An arginine in a loop of the BEN domain-containing protein from Allacma fusca marks the site studied here, for both chains of the starting antibody Fv touch it. The rest of the site is largely helical, with many arginines and lysines among a few acidic and hydrophobic residues.

Target sequence: MTIFARNLFRRVFSSEDISGHSLTGRRSTSLQNHVPLPSVDPLKRDAVIEFCLKTHGYEISASSSKKFLRKRKSAKTSIIKSLSDYIREENSKLKAF

Starting design: VH: EVQLVESGGGLVQPGGSLRLSCATSGYISSDSQIHWVRQAPGKGLEWVASILPSDGITNYNQRFKGRFTISLDKSKRTAYLQMNSLRAEDTAVYYCASGDDNDFDYWGQGTLVTVSS VL: DIQMTQSPSSLSASVGDRVTITCRASQSITTLGYSDLHWYQQKPGKAPKVLISYASYLDSGVPSRFSGSGSGTDFTLTISSLQPEDFATYYCQHDGQDGSTFGQGTKVEIK

Predicted complex (target, then binder):
Amino acid sequence: MTIFARNLFRRVFSSEDISGHSLTGRRSTSLQNHVPLPSVDPLKRDAVIEFCLKTHGYEISASSSKKFLRKRKSAKTSIIKSLSDYIREENSKLKAF
Amino acid sequence: EVQLVESGGGLVQPGGSLRLSCATSGYISSDSQIHWVRQAPGKGLEWVASILPSDGITNYNQRFKGRFTISLDKSKRTAYLQMNSLRAEDTAVYYCASGDDNDFDYWGQGTLVTVSS
Amino acid sequence: DIQMTQSPSSLSASVGDRVTITCRASQSITTLGYSDLHWYQQKPGKAPKVLISYASYLDSGVPSRFSGSGSGTDFTLTISSLQPEDFATYYCQHDGQDGSTFGQGTKVEIK
């Protein structure tokens, strides 16, 4: 699932799209002074995430149980973490070292 | 049974600081965020901040411009909201919320913060 | 940065009336049929209570007279036959990856 998400993400976002950006724009520091990077295009990002969930059987319906919804949330969190790590890895490669 | 209990509200002068606590009990998924939401007297709900227990990632309403900081002590199962440089308009009931599938399935009773001279 | 606008800000209706509350997002919040849009009821002096999740998923124990619909930017909460216990303020909420936003609320008063 997360490999699928990364492969789809690469097809949708170029190196230029992710340079100087984060997946969600969230702050990663606890108290002060770290300014978060701007998020990538949220429409494309959310489409990648939701398509990955749909393809792996996590589509919400009127018959969805509480247990299913909890599993879906866990899967979504895993996708988001994998894509965030991917952007960080790619941005590290773009720095001159 | 899931319970959230806020504490630490009270009267504080403008420019002062206050730390709110949200003690959690029962099962809450580490993949579910813990949120702070406030409500000024006679006004609507305003989202303040959230923290994801699994990785400690935080998110903030930019209206507060870094004056408020959310944190989590996993060992005490307690989230905190540190509020600095308080203003009269920060007077509100502060709720914490979390859940299983919707992060807002469970709400605390709220704690009142009054910012007045 | 998504804004949520509710309409009306308040309304008065009689018991048995059909009540409709709308919520408009400043941009589409629907992706492949998925909308992270939720509805809450708040009675005076109480914390909010979830009614509807994901635009149309009725929460456990909520009466079937409540329903939700919509997609894109326009969402609707409907009470098919208003009851005296439905006197409350109703909020829509978008819970996005970048943060959460509540509508300003709709106060429902019983005539």
């Amino acid at each position: 699932m997360t490999i699928f998400a990364r492969n789809l993400f690469r097809r949708v976002f170029s190196s230029e799209d992710i340079s100087g950006h984060s997946l969600t724009g969230r702050r990663s520091t606890s108290l002060q002074n770290h300014v978060p990077l701007p998020s990538v295009d949220p429409l494309k990002r959310d489409a990648v995430i939701e398509f990955c969930l749909k393809t792996h059987g996590y589509e919400i319906s009127a018959s969805s149980s509480k247990k299913f919804l909890r599993k879906r949330k866990s899967a979504k969190t895993s996708i988001i973490k994998s894509l965030s790590d991917y952007i960080r890895e790619e941005n590290s490669k773009l720095k001159a070292f | 049974e899931v319970q959230l209990v806020e504490s630490g509200g009270g009267l504080v002068q403008p420019g002062g600081s206050l730390r709110l606590s949200c003690a959690t009990s029962g099962y809450i998924s580490s993949d579910s965020q813990i949120h702070w939401v406030r409500q000024a007297p006679g006004k609507g709900l305003e989202w303040v901040a959230s923290i994801l227990p699994s990785d400690g990632i935080t998110n903030y309403n930019q209206r507060f411009k870094g004056r408020f900081t959310i944190s989590l002590d996993k060992s005490k199962r307690t989230a905190y909201l540190q509020m600095n440089s308080l203003r009269a308009e920060d007077t509100a009931v502060y709720y914490c919320a979390s859940g299983d599938d919707n992060d807002f399935d469970y709400w605390g009773q709220g704690t009142l913060v009054t910012v007045s001279s | 940065d998504i804004q949520m606008t509710q309409s009306p800000s308040s309304l008065s209706a009689s018991v048995g009336d059909r009540v409709t509350i709308t919520c408009r997002a400043s941009q589409s919040i629907t992706t492949l049929g998925y909308s992270d849009l939720h509805w809450y009821q708040q009675k005076p002096g109480k914390a909010p209570k979830v009614l509807i999740s994901y635009a149309s998923y009725l929460d456990s124990g909520v009466p079937s007279r409540f329903s939700g619909s919509g997609s894109g930017t326009d969402f609707t909460l409907t009470i098919s036959s208003l009851q005296p216990e439905d006197f409350a303020t109703y909020y829509c909420q978008h819970d996005g990856q970048d943060g959460s936003t509540f509508g300003q609320g709709t106060k429902v008063e019983i005539k």

Nothing was tested at the bench, so all structures and effects on binding are computed predictions. Numbering is sequential along each chain and follows no antibody scheme. Binder residues are labelled heavy or light, and unlabelled residues belong to the target. Each mutant is compared with its parent, the best design up to that point.

## Light D98S

Light D98, in CDR-L3, forms a salt bridge with R45. With serine in its place, the mutant is predicted to bind more weakly, and the aspartate stays. No reliable pose emerges, but the likely cost is the loss of a negative charge opposite the arginine.

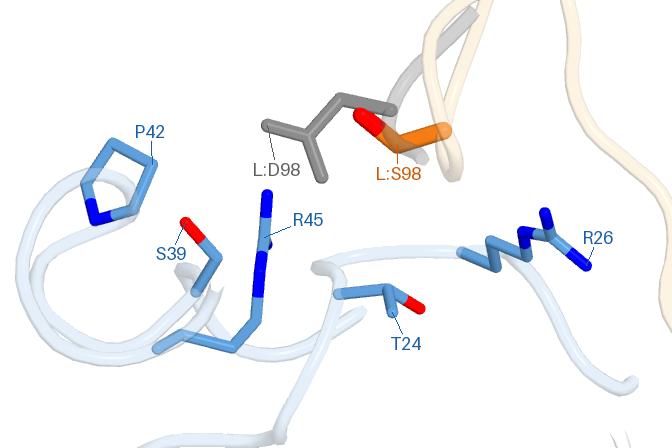
Light D98S is laid onto the parent's pose near R26 and R45, with the old side chain gray, the new one orange and target residues blue. In every panel, a dashed line is a polar contact in that particular model; the text goes by what most predictions agree on, which may be fewer bonds.

## Light Q97K

The neighbouring light Q97 rests against R45 and hydrogen-bonds to R26 through its backbone. Swapping it for lysine sends computed binding sharply down, so the parent stands. The mutant's placement is uncertain, though a positive charge between two arginines would plausibly be repelled.

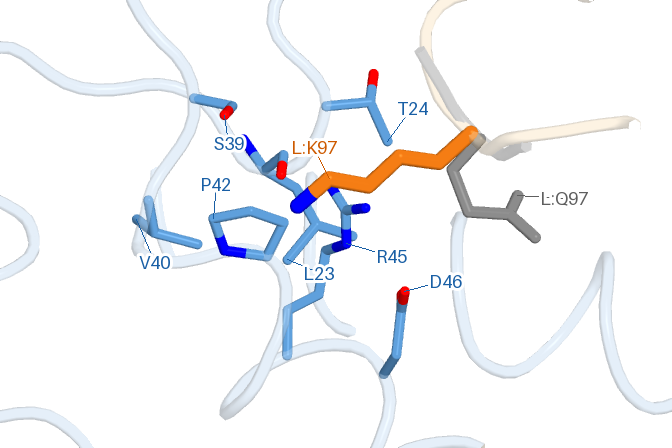
Light Q97K is overlaid on the parent's pose beside T24, R45 and D46.

## Heavy D105I

Isoleucine replaces heavy D105, a CDR-H3 residue that only grazes K66. The mutant scores below the parent and is dropped. It has no well-defined pose, and so faint a contact explains little. The aspartate may support the loop's shape or complement the target's positive charge from a distance.

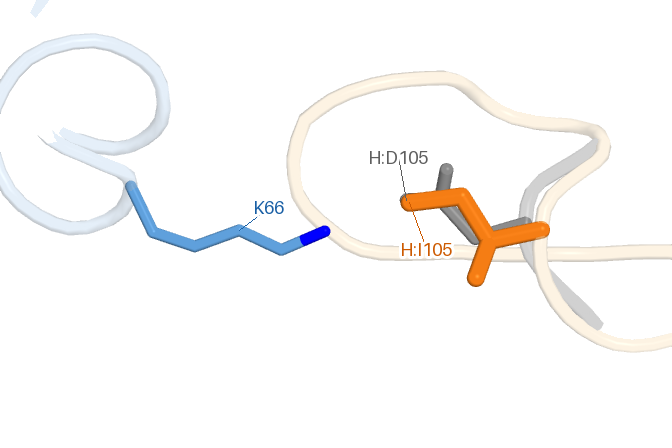
Heavy D105I is superimposed on the parent's pose next to K66.

## Heavy Y27E and light D36Q

Heavy Y27 in CDR-H1, which has no lasting contact with the target, becomes glutamate, while light D36 in CDR-L1, which brushes K76, becomes glutamine. Computed binding is essentially unchanged, and neither swap is kept.

Heavy E27 forms a salt bridge with R70, and light Q36 still only brushes K76. Heavy D31 gains a backbone hydrogen bond to T77, and R72 trades its contact with light Y34 for a salt bridge with heavy D101. Gains and losses may cancel, and exposed salt bridges often add little because water competes for both partners.

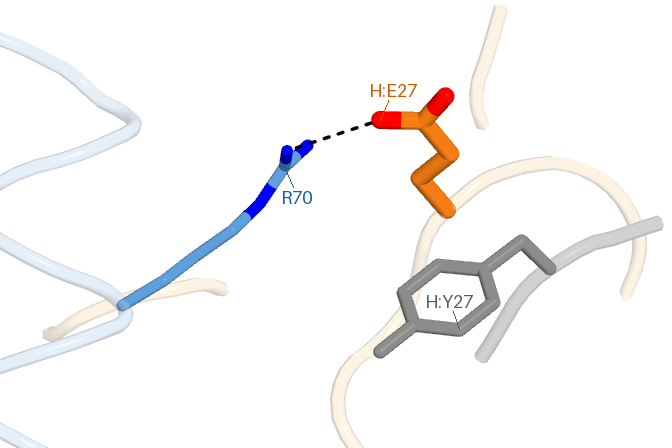
Heavy Y27E is shown with R70.

## Heavy I57D and heavy D100Y

Aspartate replaces heavy I57, which lies against R26 from CDR-H2, and tyrosine replaces heavy D100, which touches R70 and forms a salt bridge with it from CDR-H3. The modelled interface improves, and this mutant becomes the parent.

Heavy D57 touches both R26 and S28, while heavy Y100 stays against R70 without the salt bridge. Light Q97 gains a hydrogen bond to R26 and contact with I80. Heavy D31 gains a backbone hydrogen bond to T77, and heavy D101 loses one to K73. An acid should suit the arginine-bearing loop, and an aromatic ring can lie along an arginine, but the two contributions cannot be separated here.

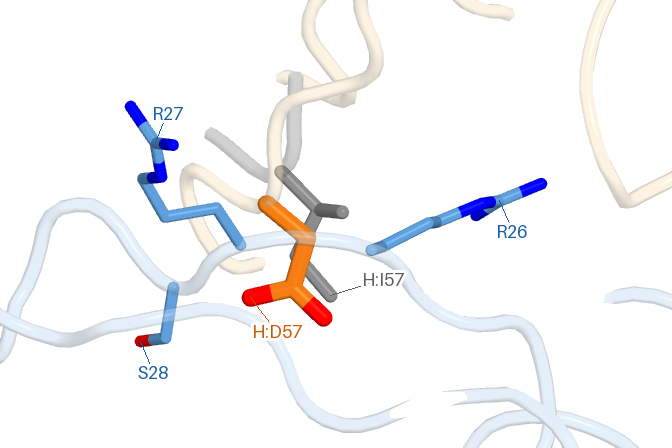
Heavy I57D appears beside R26, R27 and S28.

## Heavy D57N

The new heavy D57, in contact with R26 and S28, is swapped for asparagine. Computed binding goes down, so aspartate is retained. Heavy N57 merely skims R26, R27 and S28. Because the two side chains are nearly the same size, the result suggests that negative charge matters at this position.

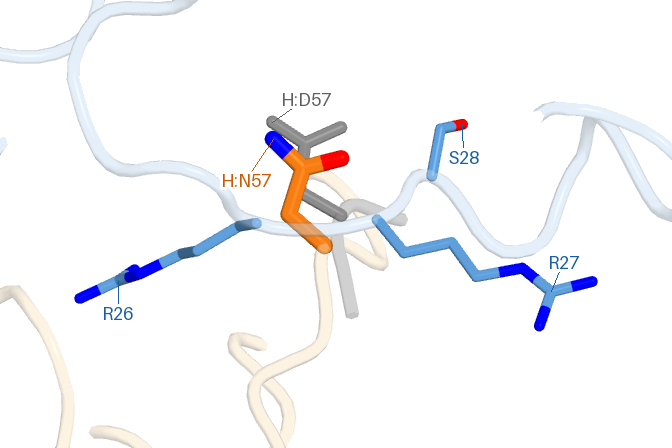
Heavy D57N is drawn with R26, R27 and S28.

## Light Q97W

Light Q97 now sits against T24, R45 and I80 and hydrogen-bonds to R26. A tryptophan here scores far below the parent and is not kept. The complex cannot be modelled with confidence, but the rigid double ring is probably too bulky for the space.

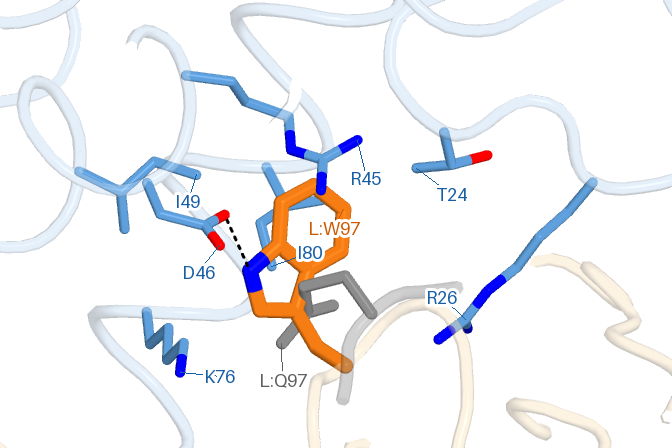
Light Q97W is shown among T24, R26, R45, I49 and I80.

## Heavy D101Y

Tyrosine replaces heavy D101 in CDR-H3, which forms a salt bridge with K66 and touches L69 and R70. The mutant is predicted to bind more tightly and takes over as the parent. Heavy Y101 hydrogen-bonds to K66 and lies against both K66 and L69. The ring probably covers the leucine and the lysine's carbon chain better than aspartate can, while a polar link is preserved.

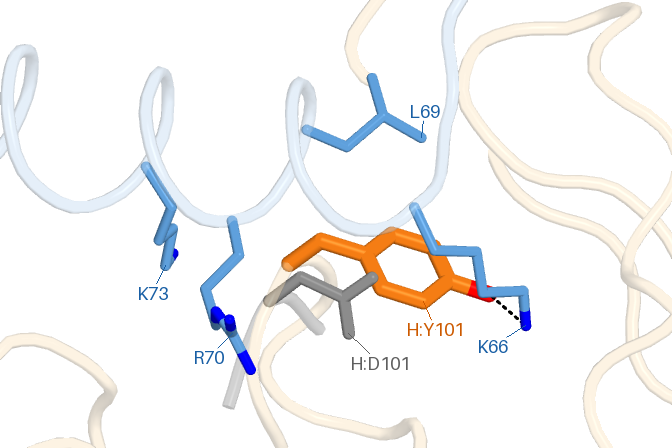
Heavy D101Y is shown with K66, L69, R70 and K73.

## Heavy D31Y and heavy T58E

Heavy D31 in CDR-H1, which touches and hydrogen-bonds to S74 and T77, becomes tyrosine. Heavy T58 in CDR-H2, which holds the backbone of R27 through both its backbone and its hydroxyl, becomes glutamate. The modelled interface deteriorates greatly, and both swaps are discarded.

Heavy Y31 keeps its hold on T77 but loses S74. Heavy E58 retains the backbone pairing with R27 and reaches T29, yet lacks the side-chain bond. Elsewhere, light Y54 gains contact with L69 and light Y57 loses a hydrogen bond to the S64 backbone. The lost hydrogen bonds are a likely cause, though either swap could dominate.

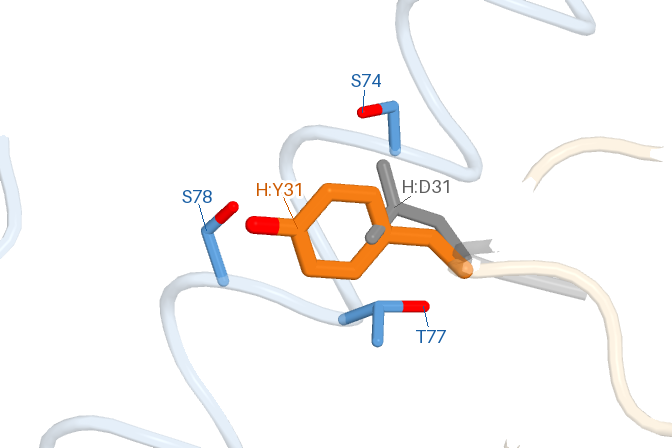
Heavy D31Y appears with S74, T77 and S78.

## Light L32H

Histidine replaces light L32, which leans on E50 and F51 from CDR-L1. The mutant is predicted to bind much more weakly, and leucine remains. Without a trustworthy pose the reason is tentative, but a polar ring may be a poor substitute for leucine against the phenylalanine.

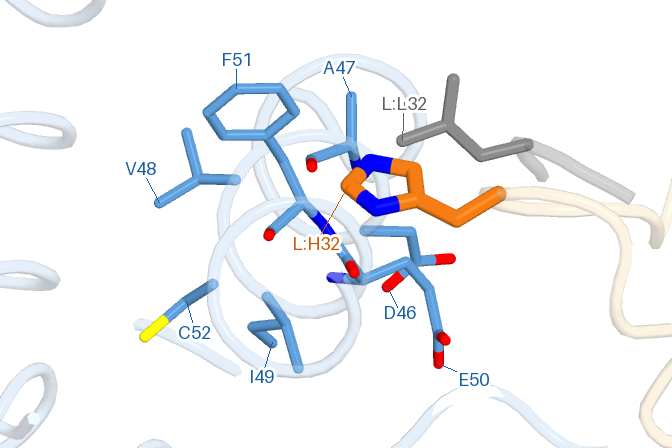
Light L32H is laid onto the parent's pose near A47, E50 and F51.

## Heavy S32K

Heavy S32 in CDR-H1, which makes only glancing contact with K73, is swapped for lysine. Computed binding drops steeply, leaving the parent in place. No dependable arrangement is found for the mutant. A long, positive side chain may crowd this spot and repel K73.

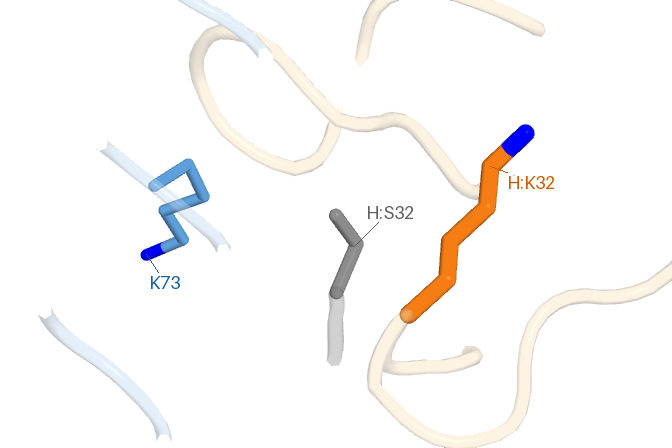
Heavy S32K is drawn next to K73.

## Heavy T58D and light Y34L

Aspartate replaces heavy T58, the partner of the R27 backbone, and leucine replaces light Y34, which contacts E50, I60 and R72 from CDR-L1. This mutant scores far below the parent and is set aside.

The binder shifts on the target, with heavy D58 making no stable contact and light L34 meeting L69 instead. Heavy D103 and light L32 find new partners, but heavy D31 loses T77 and heavy Y101 loses L69. One or both of the original residues probably help fix the binder's orientation.

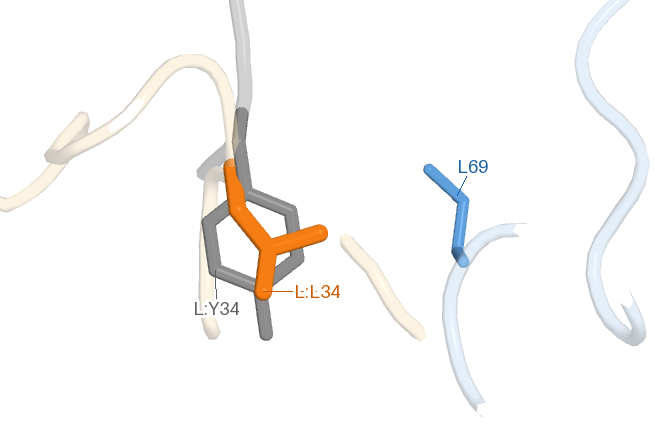
Light Y34L is shown with L69, with the parent laid onto the mutant's pose.

## Heavy Y101R and light L32F

Heavy Y101, which hydrogen-bonds to K66 and covers K66 and L69, becomes arginine, and light L32, against E50 and F51, becomes phenylalanine. The modelled interface deteriorates, so neither swap goes forward.

Heavy R101 keeps only L69, while light F32 touches A47 and F51. Heavy Y100 picks up K66 and L69, but light Y57 loses contact with S64 and L69, light D59 loses a salt bridge with K66, and light D36 comes close to the like-charged E50. Placing arginine near K66 may be unfavourable, although the phenylalanine could also contribute.

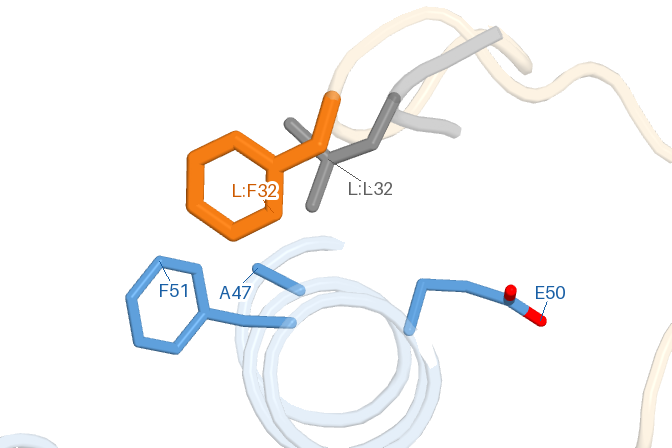
Light L32F appears beside A47, E50 and F51.

## Light Y54W and light Q97M

Tryptophan replaces light Y54, which touches I60 from CDR-L2, and methionine replaces light Q97, which lies against T24, R45 and I80. Computed binding goes up, and both swaps are carried forward.

Light W54 spans I60 and L69, light M97 adds I49 to the glutamine's contacts, and light Y57 gains contact with A62. Broader hydrophobic coverage is the likely explanation, with neither swap tested alone. Methionine, neutral and flexible, may fit where lysine's charge and tryptophan's bulk do not.

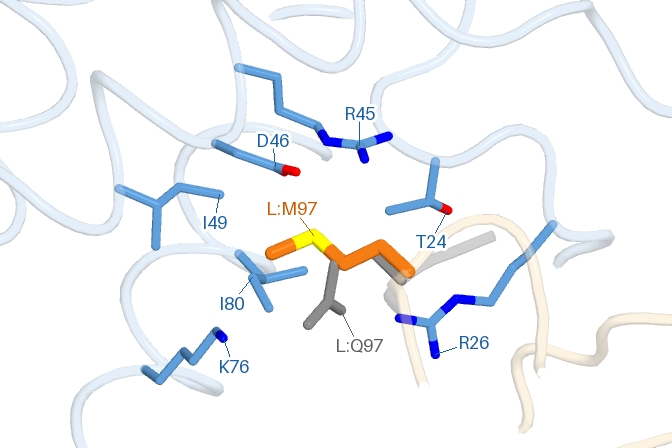
Light Q97M is shown among T24, R45, I49 and I80.

## Heavy D57Q and light W54M

Heavy D57, against R26, is swapped for glutamine, and light W54, against I60 and L69, for methionine. The mutant is predicted to bind far more weakly, and the parent is kept.

Heavy Q57 makes only faint contacts around R26, light M54 reaches I60 but not L69, and heavy Y101 loses R70. Removing the charge echoes the asparagine mutant, and losing the broad ring may add to the cost.

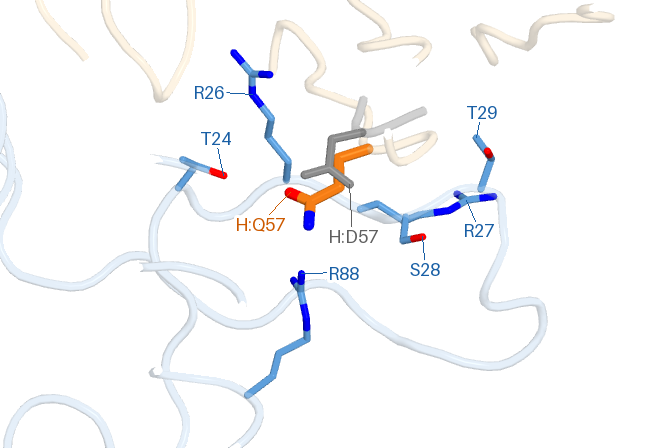
Heavy D57Q is drawn with T24, R26, R27, T29 and R88.

## The final design and the target's preferences

The best design carries heavy I57D, D100Y and D101Y together with light Y54W and Q97M. It scores far above the start, and its interface is modelled with confidence.

Final design: VH: EVQLVESGGGLVQPGGSLRLSCATSGYISSDSQIHWVRQAPGKGLEWVASILPSDGDTNYNQRFKGRFTISLDKSKRTAYLQMNSLRAEDTAVYYCASGYYNDFDYWGQGTLVTVSS VL: DIQMTQSPSSLSASVGDRVTITCRASQSITTLGYSDLHWYQQKPGKAPKVLISWASYLDSGVPSRFSGSGSGTDFTLTISSLQPEDFATYYCQHDGMDGSTFGQGTKVEIK

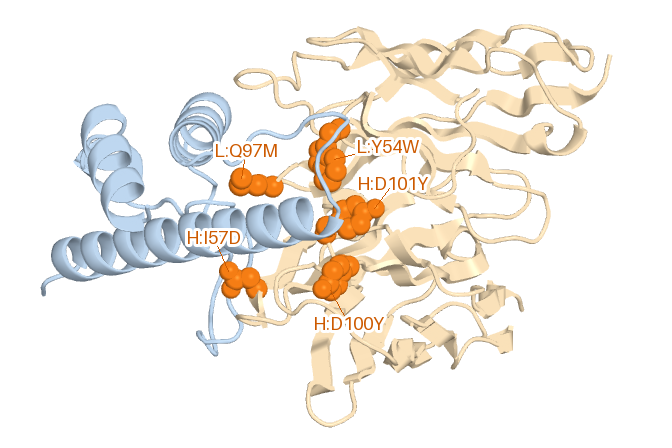
The final complex is shown with the target pale blue, the binder pale orange and the side chains that differ from the start as orange spheres.

At the target's arginine loop, the predictions favor aspartate at heavy 57 beside R26, with threonine at heavy 58 bonding to the R27 backbone. Along K66, L69 and R70 they favor tyrosine at heavy 101 and, less certainly, heavy 100, so a basic surface does not always call for an acid. Heavy D31 and heavy D103 supply polar links to S74, T77 and K73.

On the light chain, the favored side chains are mostly hydrophobic: light L32 against F51, light Y34 and light W54 around I60, and light M97 reaching I49 and I80. Support for the last three comes from paired swaps.

The predictions argue against positive charge at heavy 32, light 97 and probably heavy 101, against a bulky ring at light 97, and against histidine at light 32. They also favor keeping light D98 and heavy D105, although neither is among the main contacts of the final interface.